Biochemist: What is the target, and where does the binder sit?

Structural biologist: It is a protein from Evtepia sp. containing the C-terminal domain of sporulation initiation factor Spo0A, and our sequence may be just one domain. An antibody Fv covers several helices and neighboring loops. All structures and outcomes here are computed, with no experiment behind them.

Biochemist: The target sequence is: MGDRAEQMLRQWGVPPNYVGYAYLLDAADLFRQGVAPSPQLFETIAQRHGKRGFQVRKGMANVAKYLRTTAMGQAWRREQGRLLSHWDVIFLLWGAVGKGQP

The starting Fv is: VH: EVKLLESGGGLVQPGGSQKLSCAASGFLFFLYSMSWVRQAPGKGLEWIGEINPVDGETNYTPSLKDKFIISRDNAKNTLYLQMSKVRSEDTALYYCAREYMQAPHYWGQGTTLTVSS VL: DIVMTQAAFSNPVTLGTSASISCRSSKSVMNSSGINFLYWYLQKPGQSPQLLIYQDLGQLSGVPDRFSSSGSGTDFTLRISRVEAEDVGVYYCAQGFQYPYTFGGGTKLEIK

The two are predicted to dock like this:
Amino acid sequence: MGDRAEQMLRQWGVPPNYVGYAYLLDAADLFRQGVAPSPQLFETIAQRHGKRGFQVRKGMANVAKYLRTTAMGQAWRREQGRLLSHWDVIFLLWGAVGKGQP
Amino acid sequence: EVKLLESGGGLVQPGGSQKLSCAASGFLFFLYSMSWVRQAPGKGLEWIGEINPVDGETNYTPSLKDKFIISRDNAKNTLYLQMSKVRSEDTALYYCAREYMQAPHYWGQGTTLTVSS
Amino acid sequence: DIVMTQAAFSNPVTLGTSASISCRSSKSVMNSSGINFLYWYLQKPGQSPQLLIYQDLGQLSGVPDRFSSSGSGTDFTLRISRVEAEDVGVYYCAQGFQYPYTFGGGTKLEIK
Repeated sequence: MGDRAEQMLRQWGVPPNYVGYAYLLDAADLFRQGVAPSPQLFETIAQRHGKRGFQVRKGMANVAKYLRTTAMGQAWRREQGRLLSHWDVIFLLWGAVGKGQP
Repeated sequence: EVKLLESGGGLVQPGGSQKLSCAASGFLFFLYSMSWVRQAPGKGLEWIGEINPVDGETNYTPSLKDKFIISRDNAKNTLYLQMSKVRSEDTALYYCAREYMQAPHYWGQGTTLTVSS
Repeated sequence: DIVMTQAAFSNPVTLGTSASISCRSSKSVMNSSGINFLYWYLQKPGQSPQLLIYQDLGQLSGVPDRFSSSGSGTDFTLRISRVEAEDVGVYYCAQGFQYPYTFGGGTKLEIK
């Protein structure tokens, strides 16, 4: 929508029907509240969905796996010399959305 | 290899205008926030501002906001700094930087702006 | 604006020994999750600044582990163990907590 996080996911081509899409939007909300990326992020999001942290992590990993098949993910591999991971997705989202206190 | 190359510096008269460029390569420019930082001769570092990769929103050091405009062209992998109403205190080495973890991370070599009366 | 304060010079150190550089902020740079948005940069003579440390966000790849940062809120210390000749330069602290982002005035590391 007009949300920077959703605009970013759309620009990347993340399918909205992936559960990881919703998890990444939840991550963006936490980043705007001042939370930084950490492994605890998965458990925090999981509580909102009646899930376990590993399920949230896997949902985000499936988004990263999908993005590897896109032009973005293939360009990432060429430029960075490694496959795009869910942590790469998380940190890119955090850097663009989660500046915290403007 | 991340590369940032600033250009467009040189000699400018007080009250004049100048546009600096930063050519980016070796990374996916459209994914990253970018910033400008300057260093006056013999002085420390001063953050000028940054620009968001998604919506182009800018944030500036307040005293510079009316004089400087940061823009980017993601298709050309280029960051810009438009300066107006320059004064002698704007004489500095101007760096562009790619942000990572919400801070300037990879820096260019800088381009020198000299404002002489 | 958050003012970052550093002494202009460190105490001179002998190669192979430890050095400490202090930084104070005029307001807390710690967020509600306990993360300090404090950064250290090194500018070697004639070079661009390089980011050394995100204090609470992990150590950067390619930075020797003999560099460490400690402190919280408003008081921070960069420690350099086993100082080498290549460590000569000006060390800047910076905060990324609140706009505008600000740098300290820099501390020059001196070798005896």

We number sequentially along the heavy chain (HC) and light chain (LC). What does HC S33A/N52D do?

Structural biologist: Predicted binding is much weaker, with no reliable pose. HC S33 only grazes target G95, but HC N52 rests against target R4 and hydrogen-bonds to the A96 backbone. Aspartate lacks the amide's hydrogen-bond donor, which may matter.

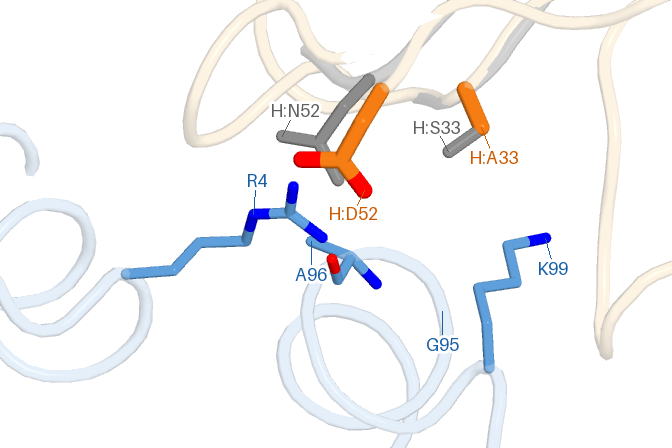
HC S33A/N52D is overlaid on the baseline pose near target R4, G95 and A96, with old side chains gray, new ones orange and target residues blue. In every panel, a dashed line is a polar contact in that particular model; the text counts only contacts that most of the models share.

Biochemist: And HC F27R/L28E with LC N31G/S32Y?

Structural biologist: It underperforms badly in silico and finds no dependable pose. In the baseline, HC L28 lies against target A75 and E79, so a glutamate could be repelled. The mutant also removes the LC N31 side chain, which hydrogen-bonds to the target G34 backbone.

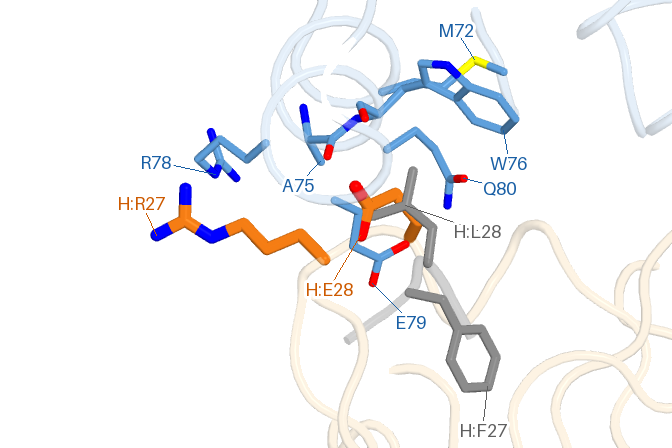
HC F27R/L28E is shown with target A75, W76 and E79.

Biochemist: What about HC L31F/P53V/D55Q?

Structural biologist: The predicted effect is strongly negative, and the pose is uncertain. HC L31 normally nestles among target W12, M72 and L92, HC P53 meets A96, and HC D55 forms a salt bridge with R4. Crowding or lost charge could be responsible.

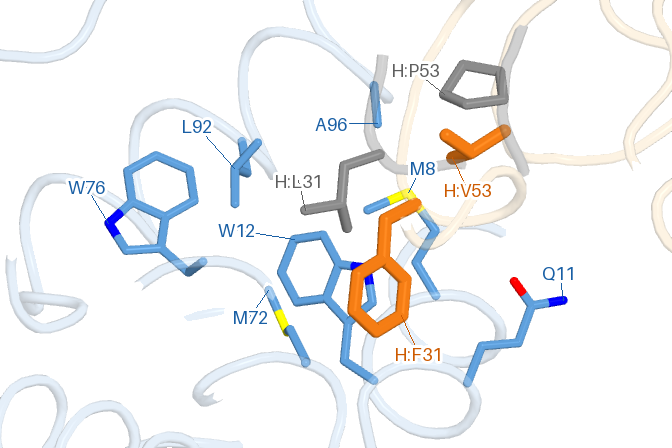
HC L31F/P53V appears beside target W12, M72, L92 and A96.

Biochemist: HC F27Y/D55G with LC S33G?

Structural biologist: Predicted binding is far weaker, without a credible pose. HC F27 bonds to target E79 through its backbone, which tyrosine retains, and LC S33 makes only glancing contact. Suspicion falls on the lost salt bridge and added flexibility at HC 55.

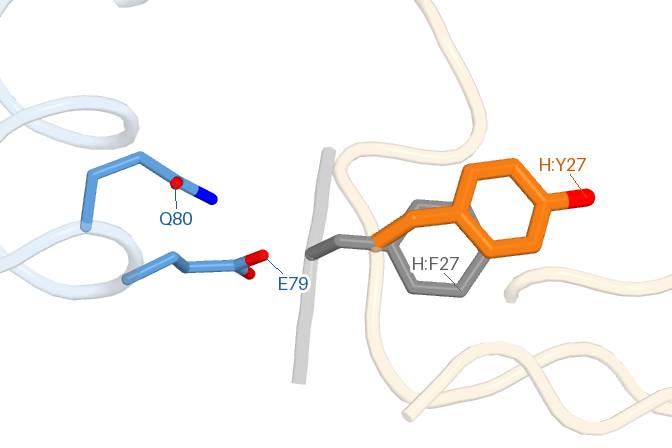
HC F27Y is drawn with target E79 and Q80.

Biochemist: How does HC Y32W/D55N with LC N31Y/Y101S fare?

Structural biologist: This mutant underperforms in silico, though less severely, and its placement is unreliable. Asparagine keeps the shape of HC D55 without the charge. Meanwhile, bulkier rings replace HC Y32, against target L92, and LC N31, against G34, so blame cannot be assigned.

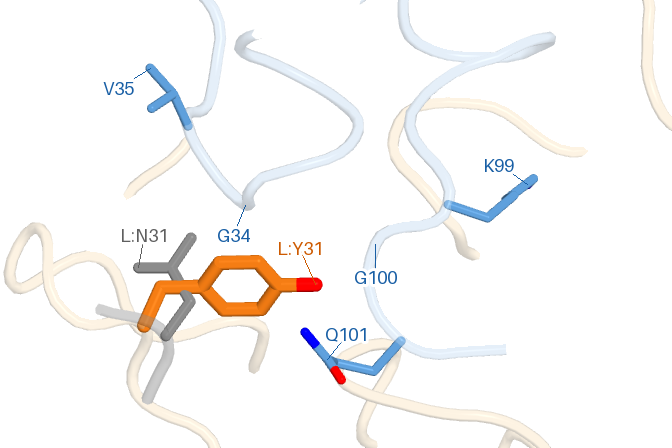
LC N31Y is overlaid on the baseline pose near target G34 and V35.

Biochemist: HC N52M/D55V with LC F97W?

Structural biologist: The predicted effect is heavily negative, with no settled pose. Hydrophobic side chains cannot reproduce the HC N52 hydrogen bond or the HC D55 salt bridge, both beside target R4. That seems likelier to matter than LC F97, which just brushes target Q101.

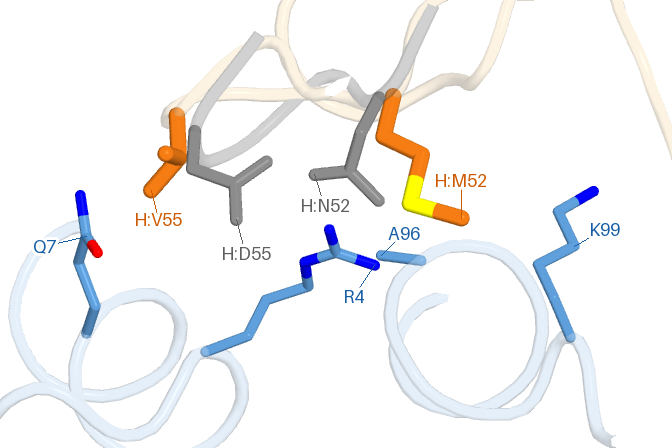
HC N52M/D55V is overlaid on the baseline pose near target R4 and A96.

Biochemist: HC L28Y/Y32A/V54Y with LC S33V?

Structural biologist: It substantially underperforms in silico and cannot be placed with confidence. HC V54 fits against target R4, Q7 and M8, where tyrosine may be too large. Alanine at HC 32 probably cannot reach target L92.

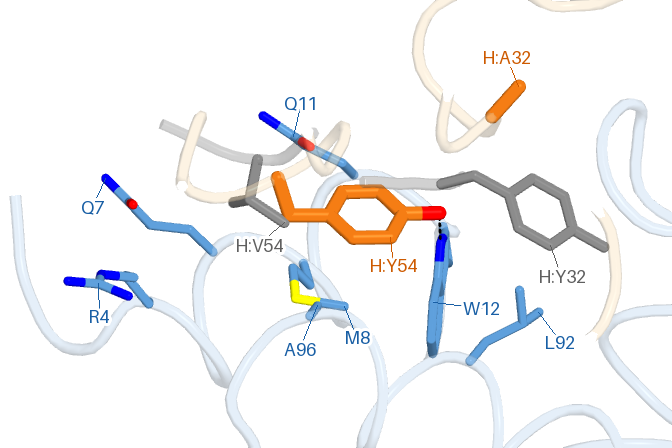
HC Y32A/V54Y is shown with target R4, Q7, M8 and L92.

Biochemist: What happens with HC A103D and LC L57Y?

Structural biologist: Predicted binding is stronger, and this becomes the baseline. LC L57 leaned on target W94, whereas tyrosine meets F91 and hydrogen-bonds to the P37 backbone. LC Y54 now covers W94. A ring with a polar tip plausibly suits this boundary between aromatic surface and exposed backbone. HC D103 gains only a faint touch on target K99, but may contribute.

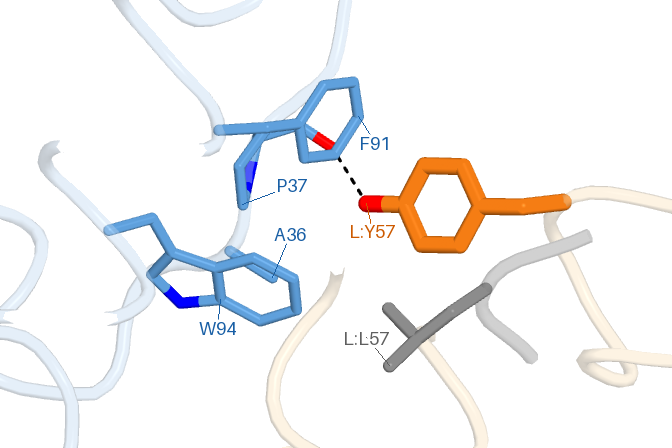
LC L57Y is drawn with target P37, F91 and W94.

Biochemist: HC Y32I/V54H/Q102L?

Structural biologist: Predicted binding is much weaker, and no trustworthy pose emerges. HC Q102 hydrogen-bonds to the target W94 backbone, which a leucine side chain cannot do. The mutant also loses the ring against target L92 and may crowd the spot beside Q7 and M8.

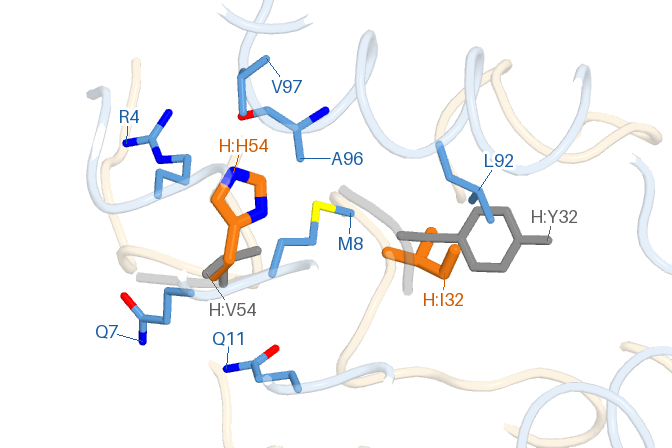
HC Y32I/V54H is overlaid on the baseline pose near target Q7, M8 and L92.

Biochemist: HC V54T with LC Y101R?

Structural biologist: The predicted effect is about neutral, so the baseline stays. Threonine, shaped like valine, keeps target Q7 and M8 but loses R4. LC R101 trades tyrosine's packing on target K99 for a nearby like charge. K99 loses its salt bridge to HC E50 but gains a hydrogen bond to the LC G96 backbone, perhaps compensating.

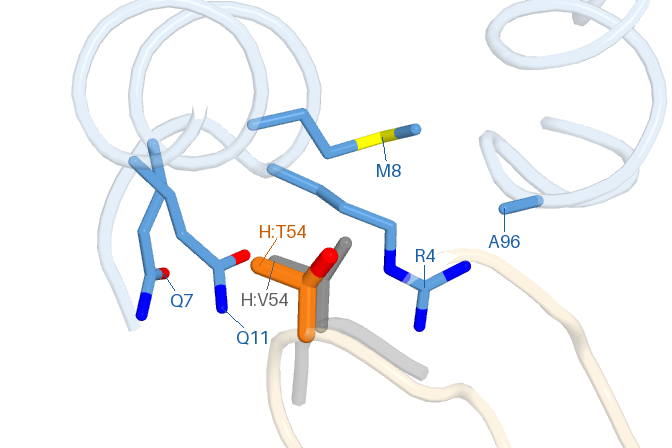
HC V54T appears beside target R4, Q7 and M8.

Biochemist: HC F27W/L31F with LC F37L/Y57N?

Structural biologist: In silico, it underperforms by a wide margin. HC W27 adds contacts with target A71 and A75, but HC F31 loses L92, keeping W12 and M72. LC L37 no longer reaches target W94, and LC N57 gives up P37 and F91. Losing those light-chain rings probably outweighs the gain.

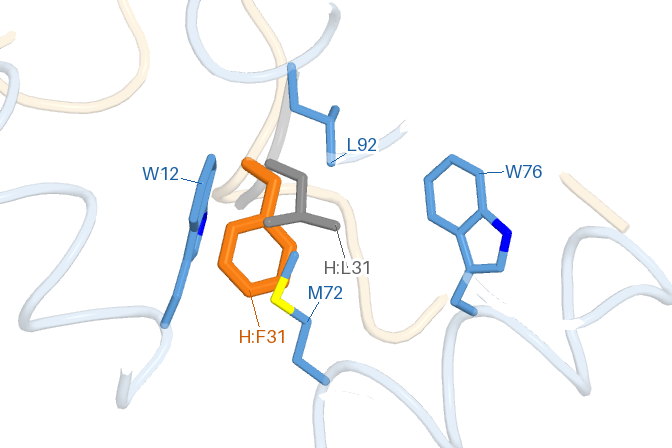
HC L31F is shown with target W12, M72 and L92.

Biochemist: HC M101I with LC N31A/S33N?

Structural biologist: The predicted effect is positive, and all these swaps carry forward. LC A31 surrenders the hydrogen bond to target G34. However, LC N33 packs against V35 and bonds to the A36 backbone, where serine hardly reached, so the grip on this loop seems to shift. HC I101 keeps methionine's contact with target F91. Elsewhere, HC D103 forms a salt bridge with target R82, while HC Q102 exchanges its bonds to W94 and K99 for packing on F91.

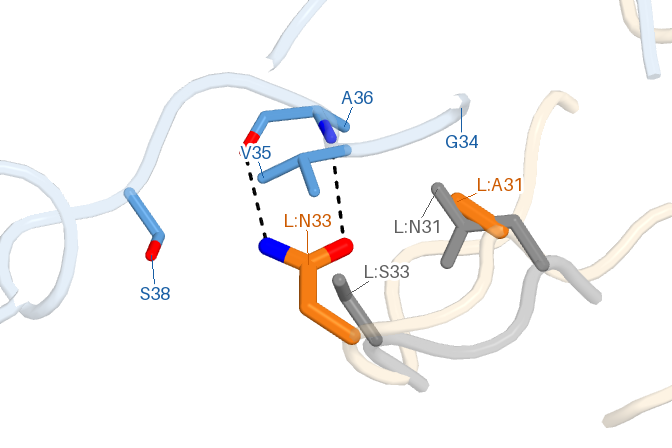
LC N31A/S33N is drawn with target G34, V35 and A36.

Biochemist: HC F30S/S33P/E99Q/Q102F?

Structural biologist: It outperforms the baseline in silico and replaces it. HC F102 leaves target F91 and spreads over W94, G95, G98 and K99. Glycines leave the backbone exposed, which may suit a flat ring. HC P33 turns a glancing contact with target G95 into real packing, while HC S30, like its predecessor, hardly engages. HC Q99 forfeits a salt bridge to target K99, but that lysine gains contacts with LC F37 and the LC G96 backbone. No single swap can take the credit.

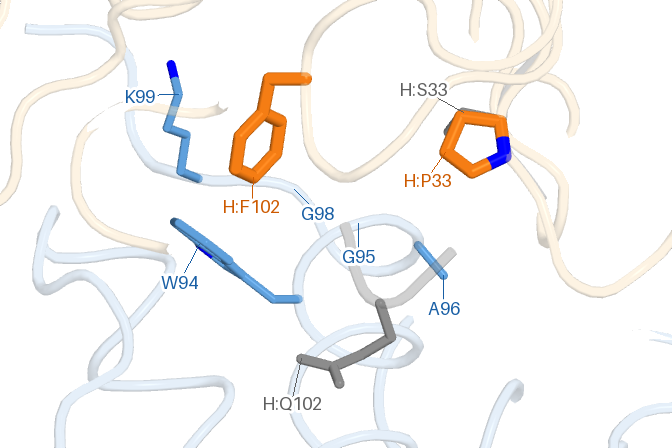
HC S33P/Q102F is shown near target W94, G95, G98 and K99, with the previous binder overlaid on the new pose.

Biochemist: HC I101L/F102V with LC F37R?

Structural biologist: Predicted binding is far weaker, with no convincing pose. Each replaced residue touches target W94 in the baseline. Valine probably cannot cover what HC F102 does, and arginine at LC 37 would put positive charge near target K99.

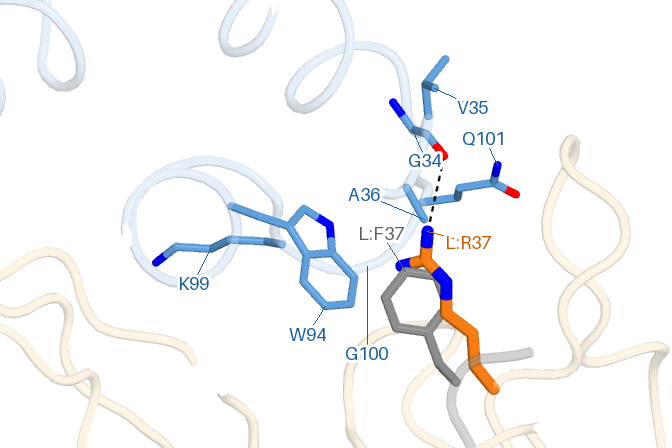
LC F37R appears beside target W94 and K99.

Biochemist: HC L31D/P33V/N52K?

Structural biologist: The predicted effect is sharply negative, and the pose is unresolved. Aspartate would put charge into the hydrophobic patch of target W12, M72 and L92, while lysine would approach the positive R4. Either could hurt, as could replacing proline against target G95.

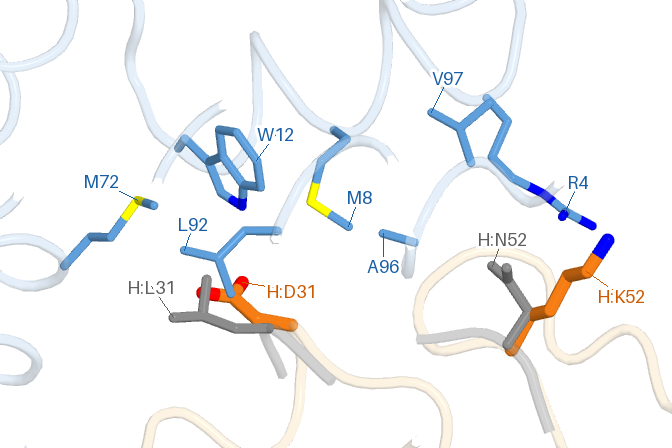
HC L31D/N52K is overlaid on the baseline pose near target R4, W12, M72 and L92.

Biochemist: Which design comes out best?

Structural biologist: The one carrying HC F30S/S33P/E99Q/M101I/Q102F/A103D and LC N31A/S33N/L57Y. Its interface is confidently modelled, and predicted binding is far stronger than at the start.

Its sequence is: VH: EVKLLESGGGLVQPGGSQKLSCAASGFLFSLYPMSWVRQAPGKGLEWIGEINPVDGETNYTPSLKDKFIISRDNAKNTLYLQMSKVRSEDTALYYCARQYIFDPHYWGQGTTLTVSS VL: DIVMTQAAFSNPVTLGTSASISCRSSKSVMASNGINFLYWYLQKPGQSPQLLIYQDYGQLSGVPDRFSSSGSGTDFTLRISRVEAEDVGVYYCAQGFQYPYTFGGGTKLEIK

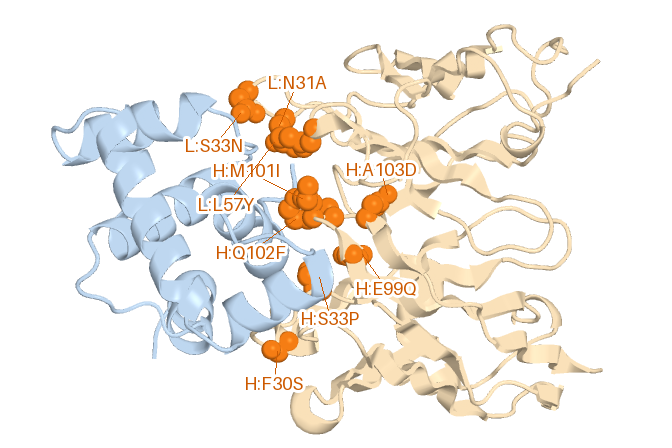
The final complex shows the target in pale blue, the binder in pale orange and side chains differing from the start as orange spheres.

Biochemist: So what does this target want?

Structural biologist: The predictions favor hydrophobic cover for target W94 and its surroundings: rings at HC 102, LC 37 and LC 57, isoleucine at HC 101 and proline at HC 33. HC L31 and Y32 suit the patch around target L92. Exposed target backbone takes hydrogen bonds from LC Y57, LC N33 and HC N52. Target R4 pairs with acidic HC D55 and E57, beside a compact valine or threonine at HC 54. Target K99 is accommodated by rings and backbone hydrogen bonds, even without its original salt bridges.

They disfavor removing the HC 55 charge, replacing HC N52 or Y32, enlarging HC 54, putting bulk or charge at HC 31, and losing the rings around target W94. Every mutant combines swaps, so these preferences remain inferences.